# Fitting a nanobody to a helix and a strand edge

A helix presents mostly side chains, whereas the edge of a β-strand also offers backbone groups for hydrogen bonding. The site studied here, on 4a-hydroxytetrahydrobiopterin dehydratase from Harpellales, combined the two, so a nanobody had to match a partly nonpolar helical face while lining up with the strand beside it. All structures and outcomes below come from a structural model and are plausible predictions that no experiment has checked.

Target sequence: MLRNFTTCKKLIMSRNISEFDYKTEIAALVKNGWSVSEGQKELKTEFKFKDHPEAIRFVVEVGTIAEKMGHYPEWSNIYNTVWVKFKSDQPGGVGSSDIKLAQKMQSIAQFKN

Starting nanobody: QVQLVESGGGSVQAGGSLRLSCAASGVTSSILYMGWFRQAPGKQREFVAAISRSGDSTYYADSVKGRFTITRDNAKNTMYLQMDSLKPEDTAVYYCNAIVTYDSGSLRFYWGQGTQVTVSS

Predicted structure:
């Protein structure tokens, strides 16, 4: 296993860049209502929309991005609510694709209408 | 578990019309929505239109409102996209999409292989 999980080469930091980037990104998601499990094995949230049409518009937009990335969340929709979950059994928890898609979902939900 | 087959693509002059079809097979009772996306060369795949299982709810991208009409025939498990007043910027590969819901509302996306639409000036 490589020991480079918090290092940021351009800033001469001794931390593994992967861990440092993910901690900052996950902290921002938590500020926006995401919950994170011990060891960052799981990220979850729910998005509530005005009505079912708006929830579906969100799902369609995210699905287009997810298909391009080749990476889908574990997600569900009932009426105006979309539940989202990302899971990983890897030692560092959720990976870069999980984080990138989670950030995109949050951005899309935040700036709708 | 859901297979989608598009048809009806082709070449047409600007101002013309085409009708796309998408036949669904497999576990079609699980389909929540069906829709069309398109992808022009060098561009990202973009949403075009969607229709609910009942047919009561339809959604259109702003760029196609008033020109495209989505309908479905549940007896045939087939969705249609009537495309009128076609413009060169409508040129793309059109993909049929199904949003499928399973137990507890879990979502899955299924895609067809696409059908080419070419609109010449």
């Amino acid at each position: 296993m490589l020991r480079n999980f918090t290092t940021c080469k351009k800033l001469i930091m001794s931390r593994n860049i992967s861990e440092f980037d993910y901690k900052t990104e996950i902290a921002a998601l938590v500020k926006n209502g995401w919950s994170v499990s011990e060891g960052q094995k799981e990220l979850k949230t729910e998005f509530k929309f005005k009505d079912h049409p708006e929830a579906i518009r969100f799902v369609v937009e995210v699905g287009t991005i997810a298909e391009k990335m080749g990476h889908y969340p574990e997600w569900s929709n009932i009426y105006n609510t979309v539940w989202v979950k990302f899971k990983s059994d890897q030692p560092g928890g959720v990976g870069s694709s999980d984080i990138k898609l989670a950030q995109k979902m949050q951005s899309i939900a935040q700036f709708k209408n | 578990q859901v297979q989608l087959v598009e048809s009806g693509g082709g070449s047409v002059q600007a101002g013309g019309s085409l009708r796309l079809s998408c036949a669904a097979s497999g576990v079609t009772s699980s389909i929540l929505y069906m829709g069309w996306f398109r992808q022009a060369p060098g561009k990202q795949r973009e949403f075009v239109a969607a229709i609910s299982r009942s047919g009561d709810s339809t959604y259109y991208a702003d760029s196609v409102k008033g020109r495209f009409t989505i309908t479905r025939d549940n007896a045939k498990n087939t969705m249609y996209l009537q495309m009128d007043s076609l413009k060169p910027e409508d040129t793309a590969v059109y993909y049929c999409n199904a949003i499928v819901t399973y137990d507890s509302g879990s979502l899955r996306f299924y895609w067809g292989q696409g059908t080419q639409v070419t609109v010449s000036s």

Residues are numbered sequentially along each chain, with no antibody numbering scheme. At the start, binder Y33, F37, F47 and Y59 lay against target P53, I56 and V60 on the helix. The binder's CDR3 loop ran along target W75 to N77, and binder W111 hydrogen-bonded to target E67 and Y72. Each variant was made from the current lead, initially this starting design, and compared with it.

## 1. G105N/F109P

In CDR3, binder G105 made a backbone hydrogen bond with target N77, and binder F109 rested on target V59, G63, Y72 and W75. Predicted binding was greatly reduced, and the model found no reliable pose. Proline removes the aromatic ring and constrains the backbone, while asparagine adds bulk, so either could have been responsible.

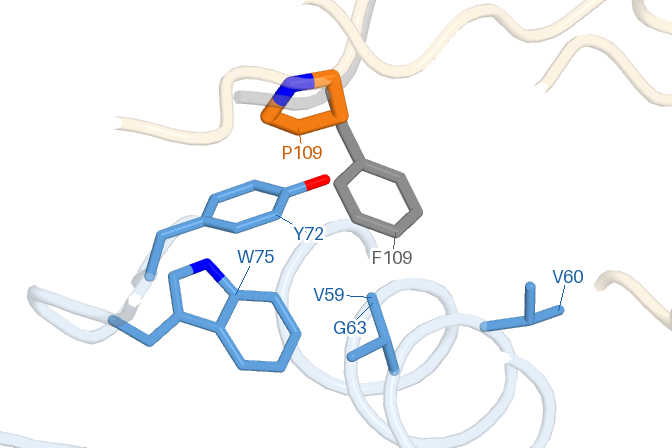
F109P beside target V59, G63, Y72 and W75, with the old side chain gray, the new one orange and target residues blue. The close-ups each come from a single predicted structure, whose polar contacts are dashed; the discussion ignores those that don't recur across predictions.

## 2. I99F/L107I

Binder I99, in CDR3, only grazed target V59 and V60. Binder L107 lay against target V59, W75, S76 and N77, with a backbone hydrogen bond to W75. The pair sharply reduced predicted binding and left the placement uncertain. Both substitutions stayed hydrophobic, suggesting that shape mattered, though their effects could not be separated.

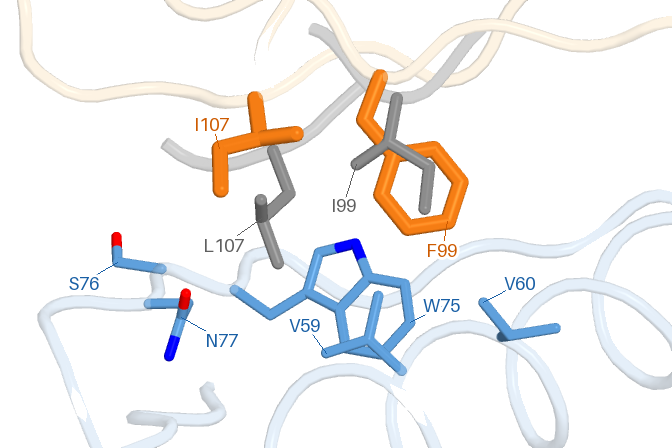
L107I and I99F near target V59, V60 and W75 to N77.

## 3. Y59L

Binder Y59, in CDR2, sat against target P53. With leucine, predicted binding improved, and this variant became the current lead. L59 contacted target R57 instead, and binder I99 settled against target V59. The smaller side chain may have suited the hydrocarbon stem of the arginine and allowed a closer approach to the helix.

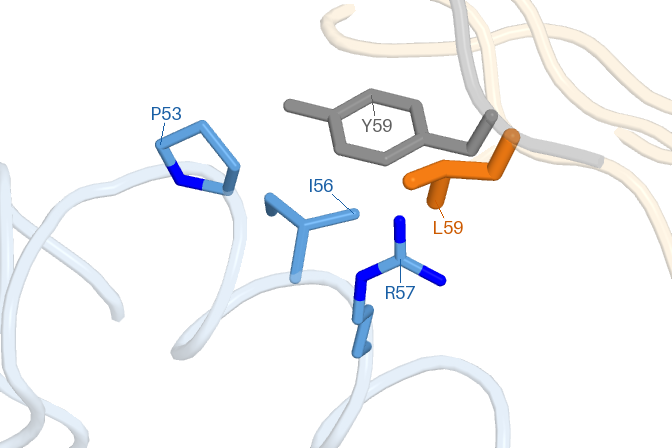
Y59L with target P53, I56 and R57.

## 4. G105T/L107N

Binder G105 and L107 supplied the backbone bonds to target N77 and W75, and L107 also covered target V59. Predicted binding fell steeply, with no dependable pose. Asparagine would put a polar amide on a nonpolar patch and threonine could crowd the strand, but neither was isolated.

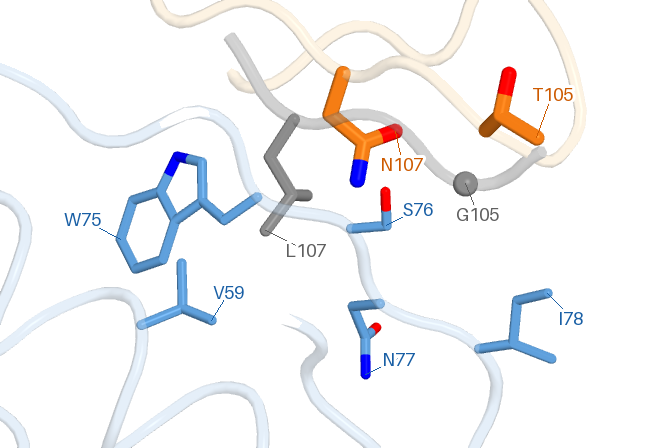
L107N and G105T near target V59 and W75 to I78.

## 5. F109I

The ring of binder F109 spanned target V59, G63, Y72 and W75. Isoleucine reduced predicted binding. It kept the contacts with Y72 and W75 but lost V59 and G63, and binder Q44 came away from target K68. The shorter side chain probably could not bridge helix and strand.

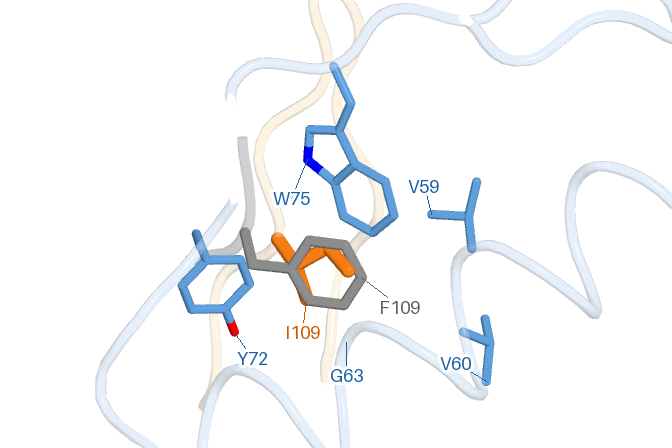
F109I among target V59, G63, Y72 and W75.

## 6. G105S

Serine added a small side chain at binder G105, the backbone partner of target N77. The result was a large reduction in predicted binding. S105 lost that bond and merely brushed target W75 and S76. Binder L107 also lost contact with N77, despite new interactions of binder L107 with target W75 and binder Y33 with target H52. Strand pairing may have depended on the small size or backbone freedom of glycine.

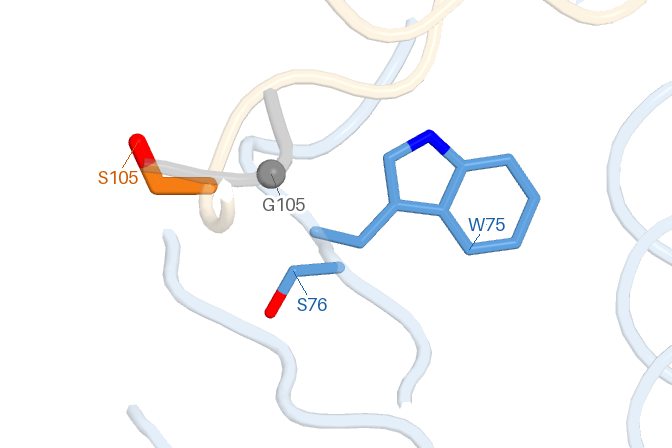
G105S next to target W75 and S76.

## 7. S104Y/S106F

These CDR3 serines had little contact, binder S104 skimming target S76 and I78, and binder S106 target W75 and S76. Predicted binding was essentially unchanged, and the current lead was kept. The aromatic rings touched the same residues just as lightly, so these positions apparently had room for bulk without gaining from it.

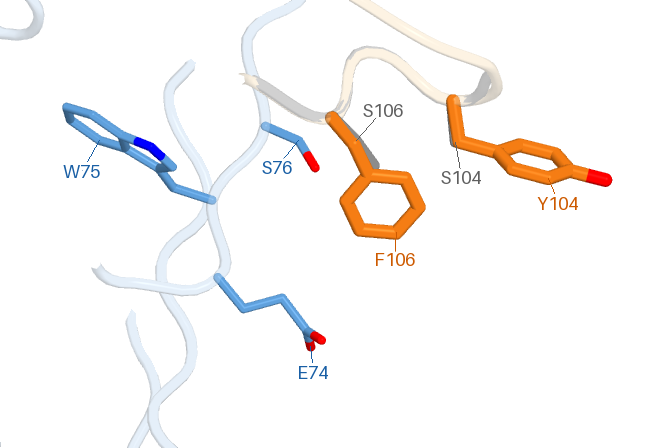
S106F and S104Y alongside target E74, W75 and S76.

## 8. G105D

Aspartate brought a negative charge to binder G105, where the backbone bonded to target N77. Predicted binding was much reduced. That bond disappeared, as did the contacts of binder L107 with target N77 and binder I99 with target V59. Gains elsewhere, including a hydrogen bond from binder Y33 to target H52, did not compensate. The resemblance to serine suggested that losing glycine mattered more than adding charge.

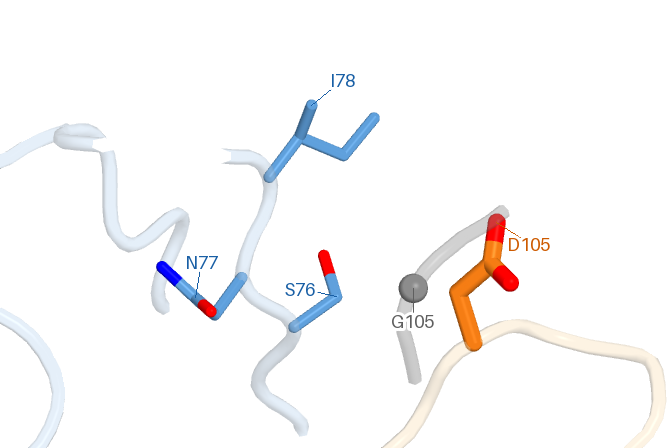
G105D near target S76, N77 and I78.

## 9. G105W

The largest side chain replaced binder G105 opposite target N77. Again predicted binding dropped heavily, this time without a credible pose. An indole probably could not be accommodated where even serine had disturbed the pairing.

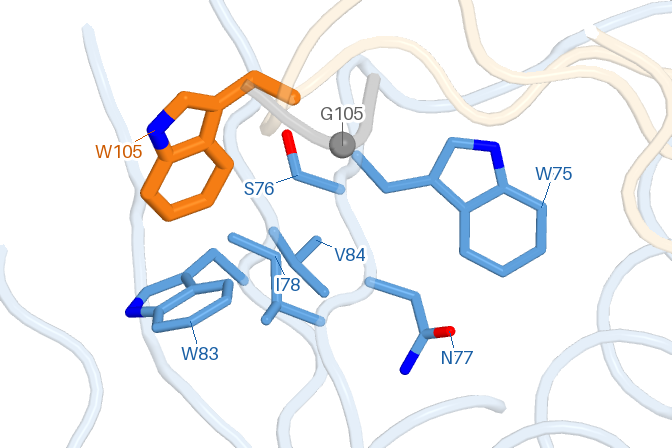
G105W with target W75 to I78, W83 and V84.

## 10. Y33N

Binder Y33, in CDR1, leaned on target I56. Asparagine greatly reduced predicted binding, and the model could not place the nanobody with confidence. A short amide was likely a poor substitute for a broad ring against this hydrophobic side chain.

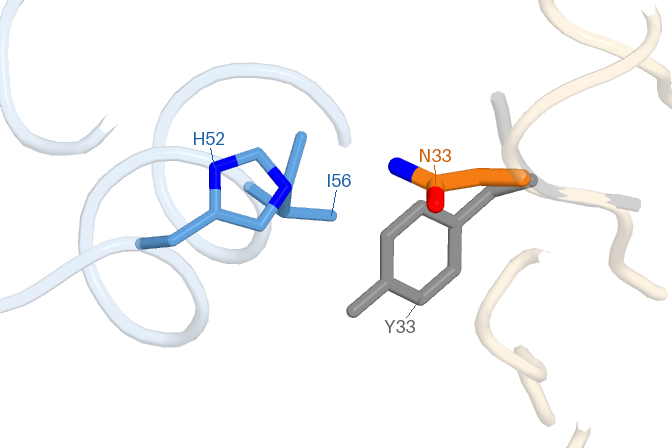
Y33N beside target H52 and I56.

## 11. L59E

Binder L59 lay along target R57. With glutamate, predicted binding was severely reduced and no reliable pose emerged. A salt bridge might have been expected, and no contacts were available to explain the result. Since both tyrosine and leucine were accepted here, the position may need nonpolar surface.

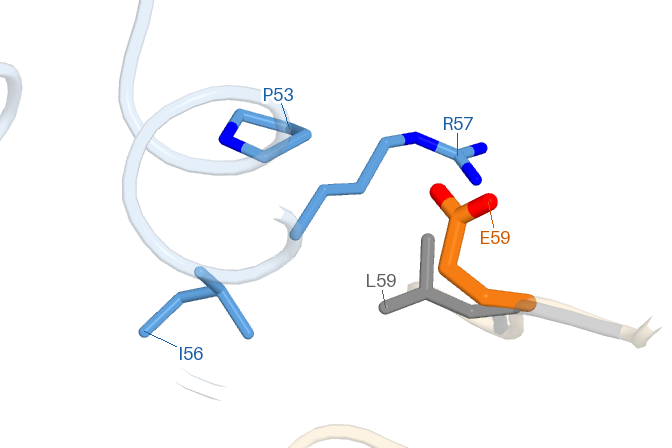
L59E near target P53, I56 and R57.

## 12. L32Q/L59P

Binder L32, in CDR1, touched target H52 and I56, while binder L59 touched target R57. Together the substitutions caused a large loss of predicted binding and an uncertain pose. Glutamine reduces hydrophobicity and proline could distort CDR2, so the cause remained ambiguous.

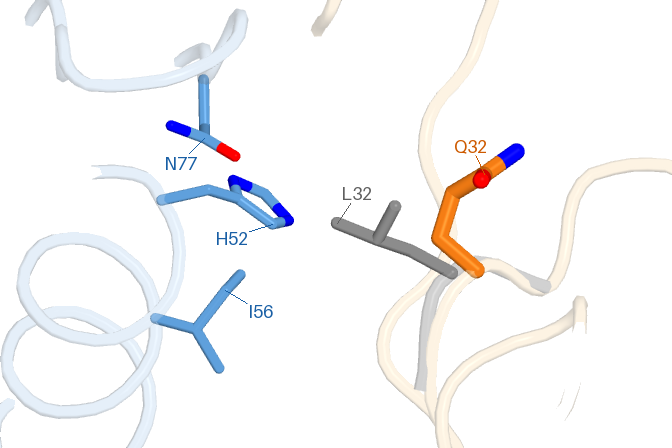
L32Q with target H52, I56 and N77.

## 13. L107F

Binder L107 nestled between target V59 and the strand from W75 to N77. Phenylalanine left predicted binding far lower, with no trustworthy pose. The ring may have been too large for the space that leucine filled, pushing the backbone away from target W75.

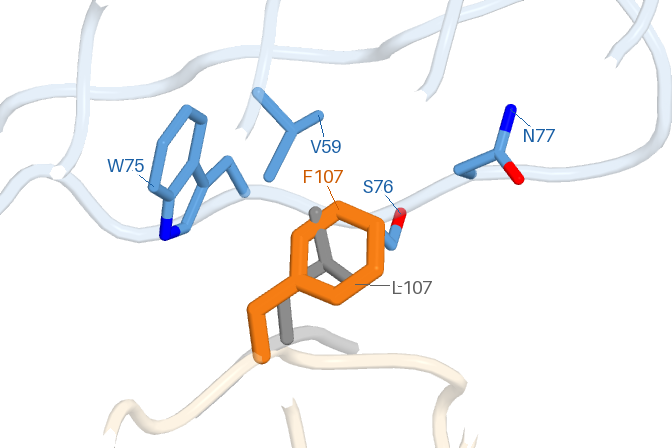
L107F among target V59, W75, S76 and N77.

## 14. Y33I/G105A

Binder Y33 covered target I56, and binder G105 paired with target N77. Predicted binding was strongly reduced, and the pose was unresolved. Both positions had already proved sensitive to single substitutions, so neither could be singled out.

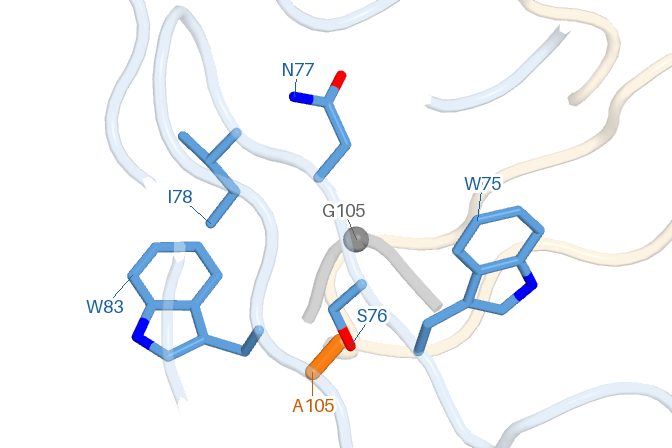
G105A near target W75 to I78 and W83.

## 15. I99W

In the current lead, binder I99 contacted target V59. Tryptophan brought a steep reduction in predicted binding and no convincing placement. Its bulk may have held the nanobody off the helix, which would also fit the earlier variant containing I99F.

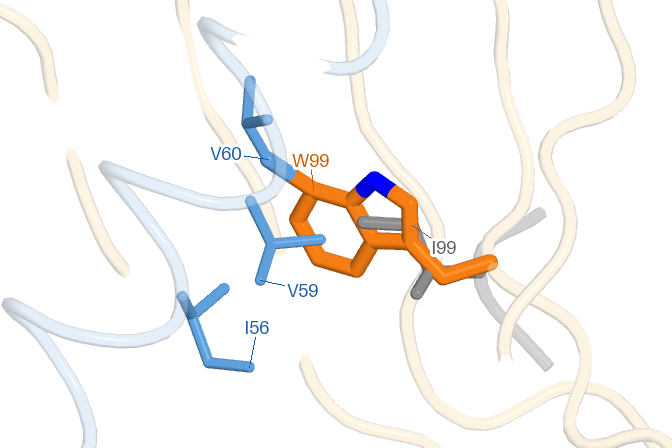
I99W facing target I56, V59 and V60.

## 16. S104H/S106R

Binder S104 and S106 still made only glancing contact with the target strand, from W75 to I78. Predicted binding improved, making this the current lead. H104 remained peripheral, whereas R106 reached target E74. A long cationic side chain beside a carboxylate was a plausible explanation, although the arginine was never tested alone.

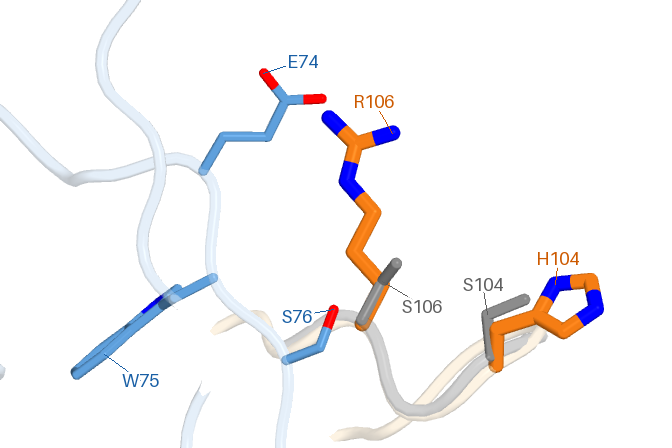
S106R and S104H alongside target E74, W75 and S76.

## 17. L32Y

By this point binder L32 only brushed target H52, I56 and N77. Tyrosine improved predicted binding and was carried forward. Y32 lay against target N77 and hydrogen-bonded to it, while binder Y33 gained a hydrogen bond to target H52. The longer side chain with its polar tip probably turned a loose contact into a second hold on N77.

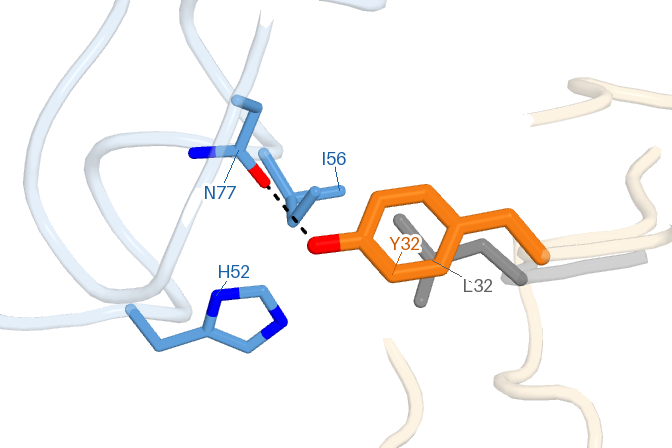
L32Y with target H52, I56 and N77.

## The final design

The best design was variant 17, carrying L32Y/Y59L/S104H/S106R. Its predicted binding was greatly improved over the start, and its interface was modelled with confidence, including a salt bridge between binder R106 and target E74.

Final nanobody: QVQLVESGGGSVQAGGSLRLSCAASGVTSSIYYMGWFRQAPGKQREFVAAISRSGDSTLYADSVKGRFTITRDNAKNTMYLQMDSLKPEDTAVYYCNAIVTYDHGRLRFYWGQGTQVTVSS

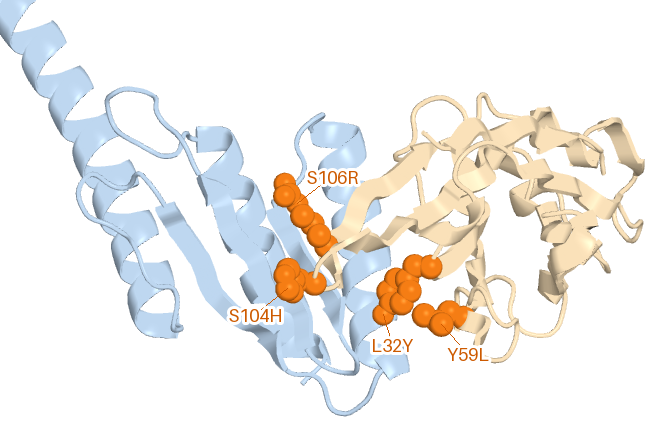
The final complex, with the target pale blue, the binder pale orange and side chains that differ from the start as orange spheres.

## What the predictions favor

Along the target strand, the predictions favor backbone pairing with W75 and N77, supported by glycine at binder 105 and leucine at 107. Phenylalanine at binder 109 bridges strand and helix. On the helix, they favor tyrosine at binder 33 against target I56 and H52, leucine at 59 against target I56 and R57, and the compact isoleucine at 99. Binder F37 and F47 on target V60, and binder W111 on target E67 and Y72, also carry the interface but were never varied.

Around this core, the predictions favor polar partners with enough reach: tyrosine at binder 32 for target N77 and, less certainly, arginine at 106 for target E74. They argue against any side chain at binder 105, large rings at 99 or 107, shortening 109, a small polar residue at 33 and a carboxylate at 59.